Antibody Fv variants against the sulfur carrier protein ThiS

A glutamate on a short helix marked the site studied on ThiS, a sulfur carrier protein from Sphingobacteriaceae. Near it lay a strand bearing two adjacent phenylalanines and a loop leading out of the helix. All structures and effects on binding described here were computed by a prediction model, not measured in a laboratory.

Target sequence: MEVNINHQTFFVNGQHLIAALESYGLTQTKGVAIAVNEHVVPKSSWESFQIHPGDHITIITAAQGG

Starting antibody Fv: VH: QVQLVQSGAEVKKPGASVKVSCKASGYTFITAFINWVRQAPGQGLEWMGWINTYSGVTNYAQKVQGRVTMTADTSTSTAYMDLRSLRSDDTAVYYCARQLFDSPVWGMDVWGQGTTVTVSS VL: DIVMTQTPLSLSVTPGQPASISCKSSQSLLDLRGKSRLYWYLQKPGQPPQLLIYKVSNRLSGVPDRFSGSGSGTDFTLKISRVEAEDVGIYYCMQGVQTPLTFGQGTKVEIK

Folding the sequences together gives this model.
């Protein structure tokens, strides 16, 4: 399926948020916040949170400086 | 069945650029990162970076940041690595390697045959 | 950067004898799913690297069962129960958990 992560389109071969994070190349959770369609998804839910085509995913890291 | 076929050997002078191609077949090209890994003569393996073949998003090793551009052409299932401002210590065999998204393996499971780039004056 | 340290760097083995290669990482290799992203590659002379073991202990399809991987935390081991002539080459461990992806220095395995 196709989703948007930080305003770029990604292909995700899976049905859950964690698969999208893997397509993005996210490897650690320290200092990371994730929202899907403007709703925060806690780390404990990343493996179980179901995503759909066209979802907007926002990844924010504490070390993310432009 | 799954193959990565790279372009042929290159001989370059210092200061020149080289662009290596990596043509994929036997799988869905947009389902993977393409990694680039090089190996200087008699040396170990050095990761240079990857590209997400669907999004075009890249991640480069700091050592080559600013000199490398990785691209992917989904219409031809081909990834490219362009290394600029070549130095003699860029002499190496350059490999492309597939890393599938969300796979049990989640590692570089298929490698190209390698492209020898020689940089000499 | 995660430093991967292999020992020994060279190993000369009588055919049919076991071999063991250690790989130590400078930090945890646990990924988002709680799995250690530790890989073992063999580079035979004149060939590209080939994947043998993924995620510590899983053999890739077609890899002989004389190859086994183990370890946890930051300490990992590749074992070859009976070394054969076709096992000659340089073995690399690799971490796939964070960029830059990093390899150990390599362990050259030879038949004596």
């Amino acid at each position: 399926m196709e989703v948007n992560i930080n305003h770029q389109t990604f292909f995700v071969n899976g049905q859950h948020l964690i698969a999208a994070l893997e397509s993005y190349g996210l490897t650690q959770t320290k200092g990371v916040a994730i929202a899907v369609n403007e709703h925060v998804v806690p780390k404990s839910s990343w493996e179980s949170f179901q995503i759909h085509p066209g979802d907007h995913i926002t990844i924010i890291t504490a070390a993310q400086g432009g | 069945q799954v193959q990565l076929v790279q372009s042929g050997a290159e001989v370059k002078k210092p200061g020149a650029s080289v662009k290596v191609s990596c043509k994929a077949s036997g799988y869905t090209f947009i389902t993977a990162f393409i990694n680039w890994v090089r190996q200087a003569p008699g040396q170990g393996l050095e990761w240079m970076g990857w590209i997400n073949t669907y999004s075009g998003v890249t991640n480069y090793a700091q050592k080559v940041q600013g000199r490398v551009t990785m691209t992917a052409d989904t219409s031809t299932s081909t990834a490219y690595m362009d290394l600029r401002s070549l130095r003699s210590d860029d002499t190496a065999v350059y490999y492309c390697a597939r890393q599938l998204f969300d796979s049990p393996v989640w590692g570089m499971d298929v490698w190209g045959q390698g492209t020898t780039v020689t940089v000499s004056s | 950067d995660i430093v991967m340290t292999q020992t020994p760097l060279s190993l000369s083995v009588t055919p049919g004898q076991p071999a063991s290669i250690s790989c130590k990482s400078s930090q945890s290799l646990l990924d988002l799913r709680g799995k250690s992203r530790l890989y073992w590659y063999l580079q035979k002379p004149g060939q590209p690297p080939q994947l043998l073991i993924y995620k510590v202990s899983n053999r890739l399809s077609g890899v002989p069962d004389r190859f086994s991987g183990s370890g946890s935390g930051t300490d990992f081991t590749l074992k070859i129960s009976r070394v054969e002539a076709e096992d000659v080459g340089i073995y690399y461990c690799m971490q796939g958990v964070q960029t830059p992806l990093t390899f150990g220095q390599g362990t050259k395995v030879e038949i004596k």

Residues were numbered sequentially along each chain. Those labelled heavy-chain or light-chain belonged to the antibody, and all others to the target. In the starting model, the helix glutamate, Glu22, formed salt bridges with light-chain Arg33 and Arg37. CDR-H2 lay against the strand around target Phe10, and light-chain Leu32 against the loop around target Thr27. Each round mutated the best design up to that point, called the parent sequence, which was replaced only when a variant outranked it.

Round 1 tried heavy-chain N52S, and with it binding was predicted to be far poorer. Heavy-chain Asn52, in CDR-H2, had rested against target Phe10 and hydrogen-bonded to the backbone of target Ser23. The variant could not be placed on the target with confidence. Serine can also form hydrogen bonds, but it was probably too short to reach that backbone.

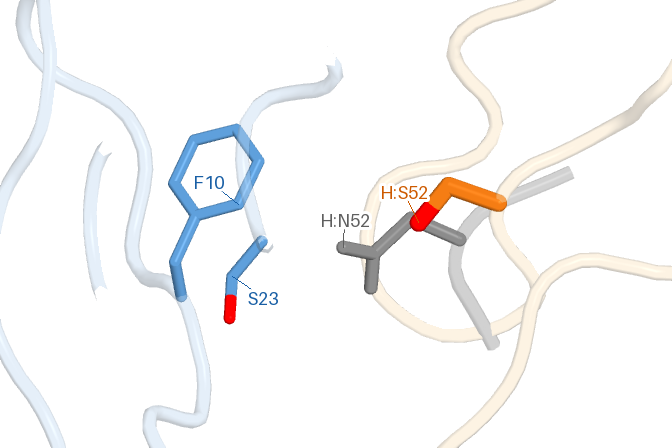
Heavy-chain N52S beside target Phe10 and Ser23, with the old side chain in gray, the new one in orange and target residues in blue. The close-ups each come from a single predicted structure, whose polar contacts are dashed; the description keeps to bonds found in a majority of the models.

In round 2, the heavy-chain F33G+F101L variant had a far weaker predicted hold on the target. Heavy-chain Phe33 in CDR-H1 had covered target Gly25, and heavy-chain Phe101 in CDR-H3 had lain against target Ser23. No reliable complex emerged. Flat rings can lie closely over such small residues, and that fit was plausibly lost, although the two mutations could not be judged separately.

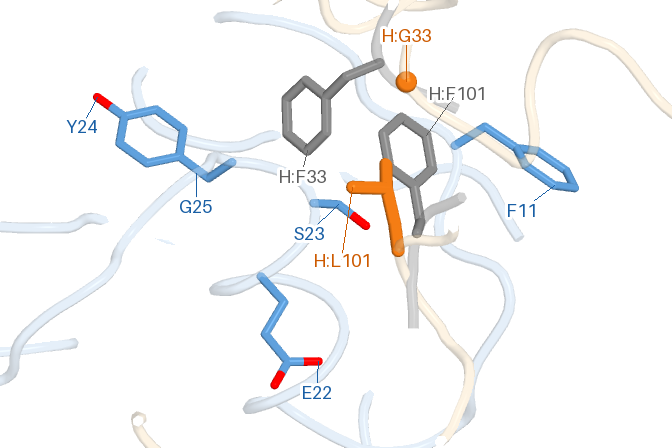
Heavy-chain F33G+F101L with target Phe11 and the stretch from Glu22 to Gly25.

When round 3 put heavy-chain S55L + light-chain R33I into the antibody, predicted affinity fell steeply. Heavy-chain Ser55 had touched target Phe10, while light-chain Arg33 in CDR-L1 had leaned on Ile18 and paired with Glu22. The variant's position on the target was uncertain. Isoleucine cannot make a salt bridge, and leucine may have crowded the strand, so either change could have been responsible.

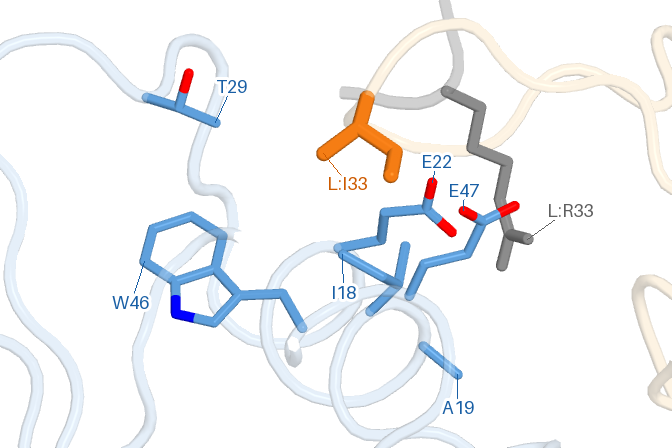
Light-chain R33I near target Ile18, Glu22 and Glu47.

With heavy-chain I30V + light-chain L32T in round 4, the target was expected to be held much more weakly. Heavy-chain Ile30 had only grazed target Phe11, whereas light-chain Leu32 had nestled among Ile18, Leu26, Thr27 and Gln28. The model found no convincing arrangement for the variant. Putting a smaller, polar threonine into that partly hydrophobic patch seemed the likelier cause, but it was not tested alone.

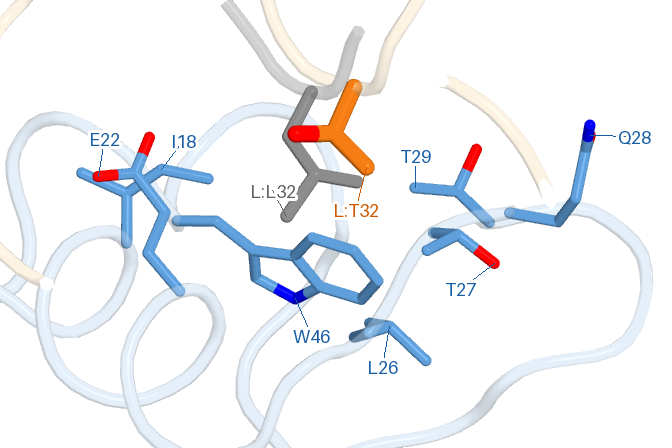
Light-chain L32T among target Ile18, Leu26, Thr27 and Gln28.

Round 5 introduced heavy-chain F101E + light-chain R33K, and modelled binding suffered badly. The first mutation replaced the ring over target Ser23 with a carboxylate, near a helix that already carried an acid. The second kept the positive charge facing Glu22 but gave up arginine's reach and broad hydrogen-bonding group. Without a trustworthy structure, charge repulsion and a poorer salt bridge both remained possible explanations.

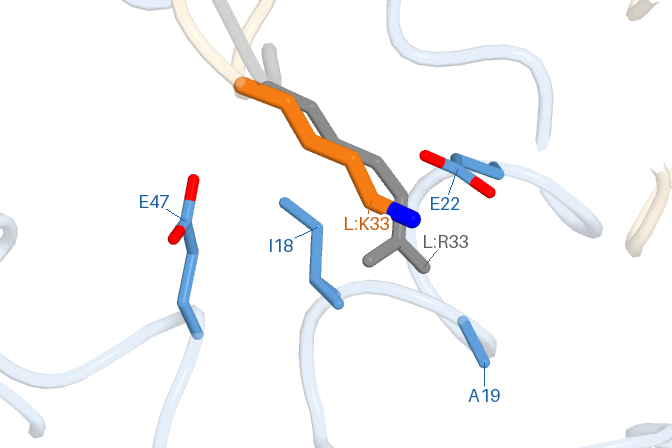
Light-chain R33K with target Ile18, Ala19, Glu22 and Glu47.

In round 6, heavy-chain S103T + light-chain L101Y was predicted to be about equivalent to the parent sequence. These positions, in CDR-H3 and CDR-L3 respectively, made no consistent contact with the target before or after mutation, which fitted the neutral result. The starting design remained the parent sequence.

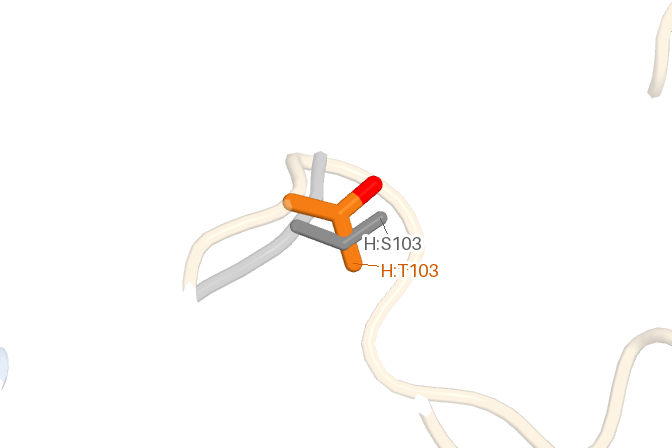
Heavy-chain S103T, with no target residue near enough to be drawn.

Round 7 made heavy-chain V57K + light-chain G34D, and binding was predicted to be better. Heavy-chain Val57 in CDR-H2 had touched only target Phe10, while the longer lysine lay against both Phe10 and Tyr24. Lysine's hydrocarbon stem and charged tip can both suit aromatic rings. Light-chain position 34 stayed off the target, but its neighbour, light-chain Arg33, gained a salt bridge to target Glu47, perhaps through a small adjustment of the loop. The credit could not be divided, and both mutations entered the parent sequence.

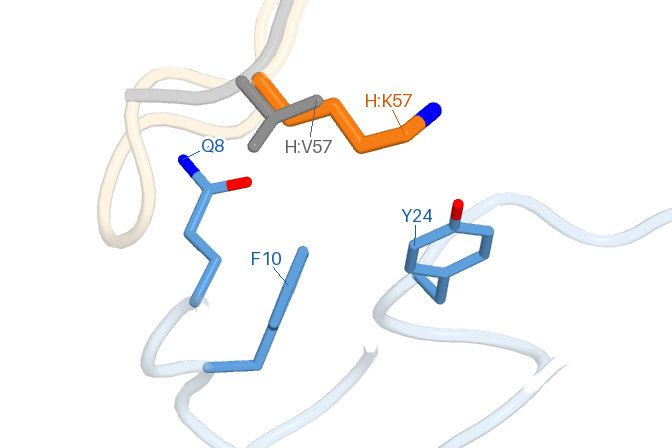
Heavy-chain V57K beside target Gln8, Phe10 and Tyr24.

In the heavy-chain Y54R + light-chain D31R variant of round 8, the computed hold on the target was far weaker. Heavy-chain Tyr54 had stretched across target Glu2, Thr9, Phe10 and Phe11 and hydrogen-bonded to Glu2, while light-chain Asp31 had merely brushed Thr27. The variant had no dependable binding mode. Arginine might in principle pair with Glu2, but it probably could not replace the ring's fit against the strands. The light-chain charge reversal may also have contributed.

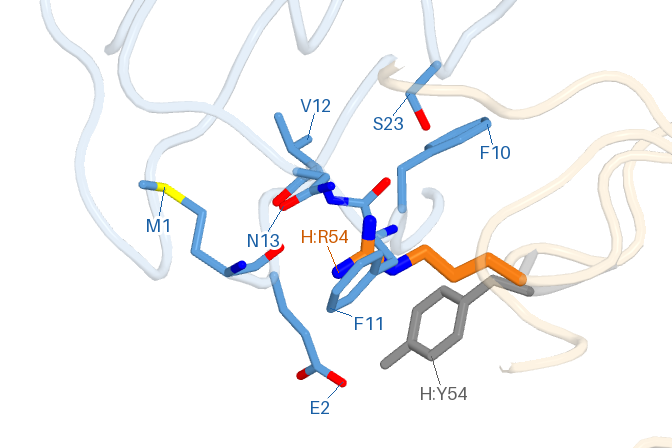
Heavy-chain Y54R, laid onto the earlier design's pose, near target Glu2, Phe10 and Phe11.

When heavy-chain S55Y+K57L went into the antibody in round 9, predicted affinity dropped sharply. In the parent sequence, heavy-chain Ser55 touched target Phe10 and made a backbone hydrogen bond to Gln8, and heavy-chain Lys57 spanned Phe10 and Tyr24. The new complex was too uncertain to interpret. As in round 3, a bulky residue had replaced the serine, which suggested limited room there, though each time another mutation came with it.

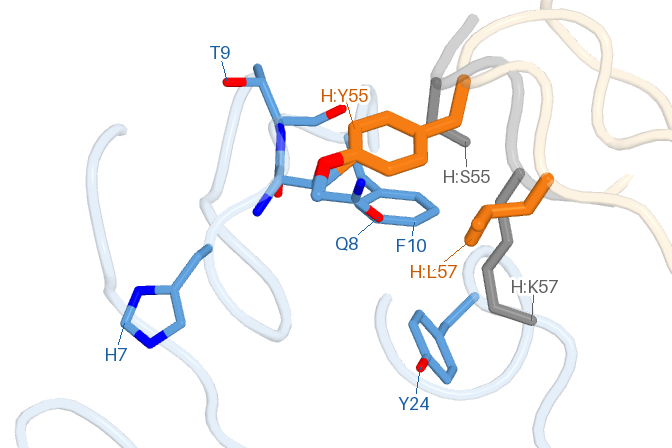
Heavy-chain S55Y+K57L with target Gln8, Thr9, Phe10 and Tyr24.

With heavy-chain D102S in round 10, the target was expected to be held more tightly. Heavy-chain Asp102 in CDR-H3 had touched target Asn13 but placed its negative charge close to Glu22. Serine hydrogen-bonded to Glu22 instead. This single change apparently turned a repulsion into a favorable polar contact, and it was carried forward.

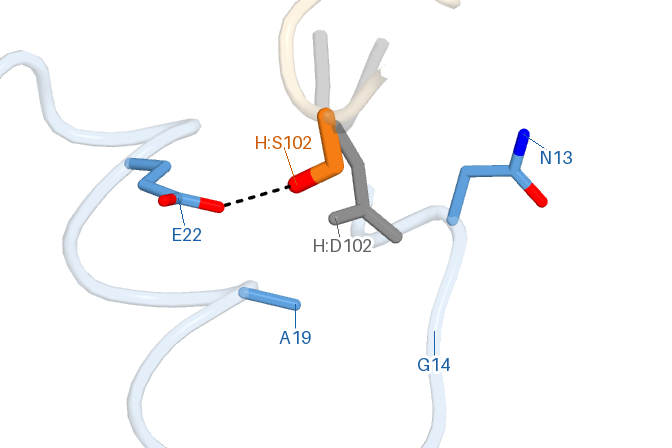
Heavy-chain D102S near target Asn13, Ala19 and Glu22.

Round 11 tested light-chain R33Y, and predicted binding suffered heavily. The arginine had bridged to both target Glu22 and Glu47 while resting on Ile18. Tyrosine lay against Ile18 and Glu22 but formed neither salt bridge. The hydrogen bond from heavy-chain Ser102 to Glu22 also disappeared, as did the contact of light-chain Leu32 with Leu26. Filling the space was apparently no substitute for arginine's pairing with the two acids.

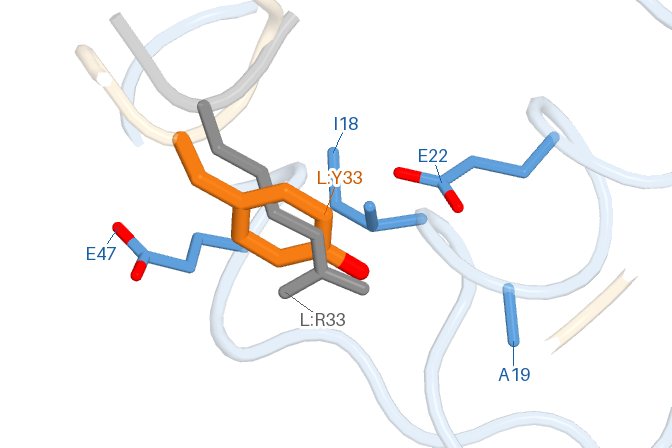
Light-chain R33Y with target Ile18, Glu22 and Glu47.

In round 12, heavy-chain Y54V was predicted to bind far worse than the parent sequence. Valine had neither the hydroxyl to bond with target Glu2 nor the ring to cover Thr9, Phe10 and Phe11, and the model could not settle on a placement. Together with round 8, this suggested that neither a small hydrophobic residue nor a long basic one could stand in for the tyrosine.

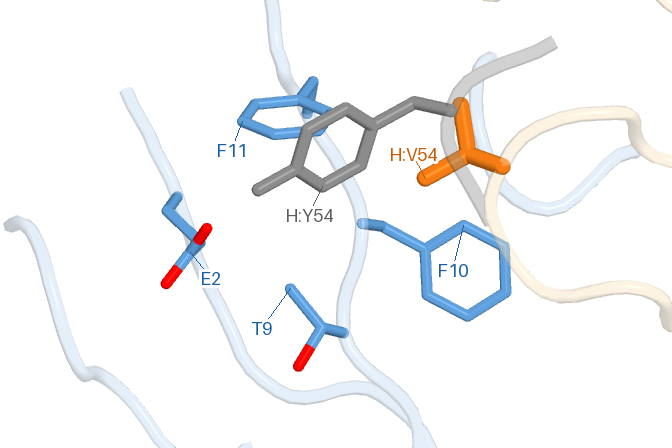
Heavy-chain Y54V beside target Glu2, Thr9, Phe10 and Phe11.

Round 13 made heavy-chain L100E + light-chain L32F, and binding was predicted to be poorer. Heavy-chain position 100 had no lasting target contact in either form. Light-chain Phe32 kept the leucine's contacts with target Ile18, Leu26 and Thr27 and made a backbone-to-backbone hydrogen bond with Thr27. It reached Thr29 but lost Leu21 and Gln28, and light-chain Arg33 lost its bridge to Glu47. The ring may have sat less deeply than leucine, although an indirect effect of the new glutamate could not be excluded.

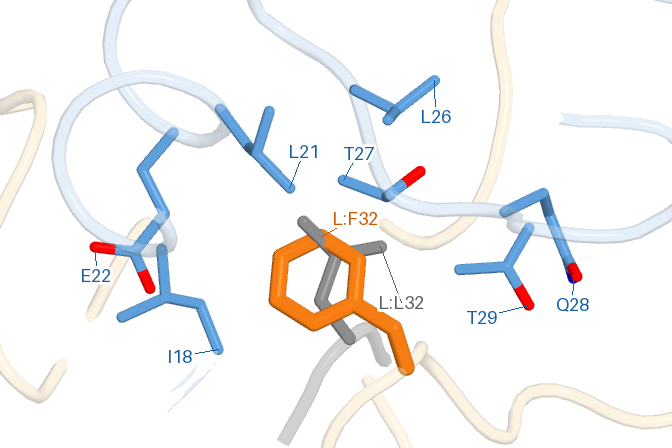
Light-chain L32F among target Ile18, Leu21 and the loop from Leu26 to Thr29.

In round 14, the heavy-chain W106D + light-chain L101Y variant had a far stronger predicted hold on the target. Heavy-chain Trp106 in CDR-H3 had only skimmed target Glu22 in the parent sequence, and neither new residue touched the target consistently, so their own contacts did not explain the gain. Elsewhere, heavy-chain Phe101 acquired a backbone hydrogen bond to Asn13, and light-chain Val97 came against Gln28, hinting that both CDR3 loops had settled differently. Light-chain L101Y had been part of the neutral pair in round 6, but with a different partner and parent sequence, so neither mutation was isolated. Both were kept.

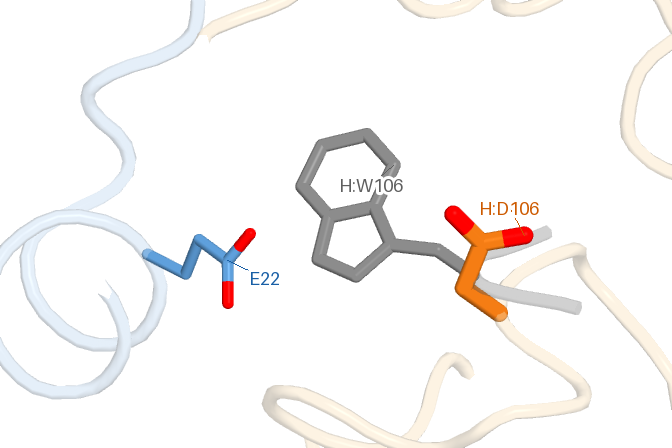
Heavy-chain W106D with target Glu22.

When round 15 put in heavy-chain F33R + light-chain R37T, computed affinity fell a long way. Heavy-chain Phe33 had covered target Ser23 and Gly25, whereas the arginine hydrogen-bonded to the backbone of Glu22. Light-chain Arg37 had been in marginal contact with Glu22 and Thr27, and threonine held neither. Heavy-chain Lys57 gained a hydrogen bond to the Tyr24 backbone, but heavy-chain Phe101 lost its bond to Asn13, and light-chain Leu32 lost both its packing and its backbone bond with Thr27. The new hydrogen bonds apparently did not make up for the fit that the pair disturbed.

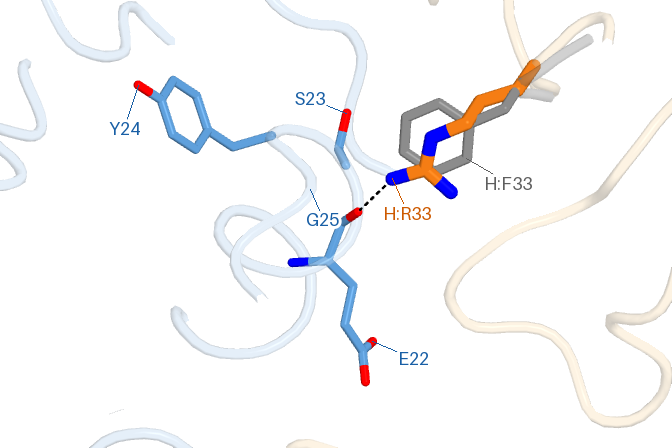
Heavy-chain F33R beside target Glu22, Ser23, Tyr24 and Gly25.

With heavy-chain N52T in round 16, the target was expected to be held more weakly. Threonine only just reached target Phe10 and Ser23 and lacked the asparagine's hydrogen bond to the Ser23 backbone. The bond from heavy-chain Phe101 to Asn13 and the bridge from light-chain Arg33 to Glu47 were lost too. Like serine in round 1, threonine seemed too short to do the amide's job.

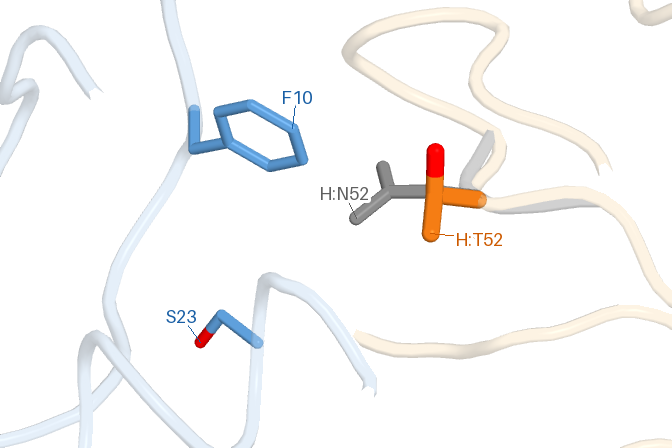
Heavy-chain N52T beside target Phe10 and Ser23.

The best design overall came from round 14. It carried heavy-chain V57K+D102S+W106D and light-chain G34D+L101Y, had a confidently modelled interface, and was predicted to bind far better than the start.

Final antibody Fv: VH: QVQLVQSGAEVKKPGASVKVSCKASGYTFITAFINWVRQAPGQGLEWMGWINTYSGKTNYAQKVQGRVTMTADTSTSTAYMDLRSLRSDDTAVYYCARQLFSSPVDGMDVWGQGTTVTVSS VL: DIVMTQTPLSLSVTPGQPASISCKSSQSLLDLRDKSRLYWYLQKPGQPPQLLIYKVSNRLSGVPDRFSGSGSGTDFTLKISRVEAEDVGIYYCMQGVQTPYTFGQGTKVEIK

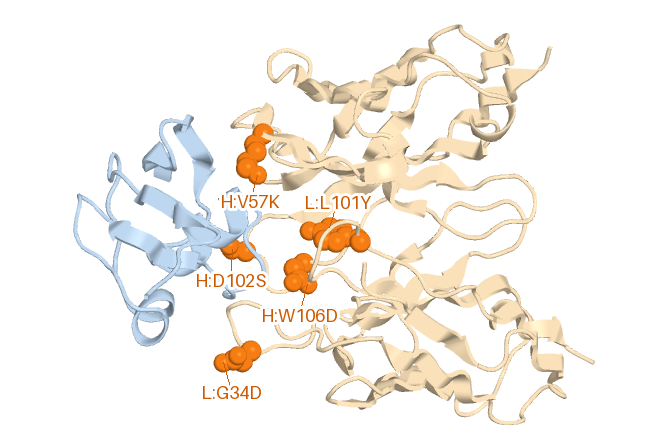
The whole final complex, with the target in pale blue, the antibody in pale orange and the side chains that differ from the start as orange spheres.

At the target's acidic patch, the predictions favored an arginine at light-chain 33 to pair with Glu22 and Glu47, and a small, neutral hydrogen-bond donor at heavy-chain 102. Along the strands, they favored heavy-chain Tyr54 across Glu2, Phe10 and Phe11, with heavy-chain Asn52 reaching the backbone of Ser23 on the adjoining helix. Paired mutations gave less direct support for aromatic rings at heavy-chain 33 and 101, a small residue at heavy-chain 55, lysine at heavy-chain 57, and leucine at light-chain 32 against Ile18, Leu21 and Leu26. Heavy-chain Asp106 and light-chain Tyr101 were favored together despite having no consistent target contact. The predictions argued against an acid at heavy-chain 102 beside Glu22, shorter side chains at heavy-chain 52, and giving up the interface's phenylalanines, its central tyrosine or the arginine between the two glutamates.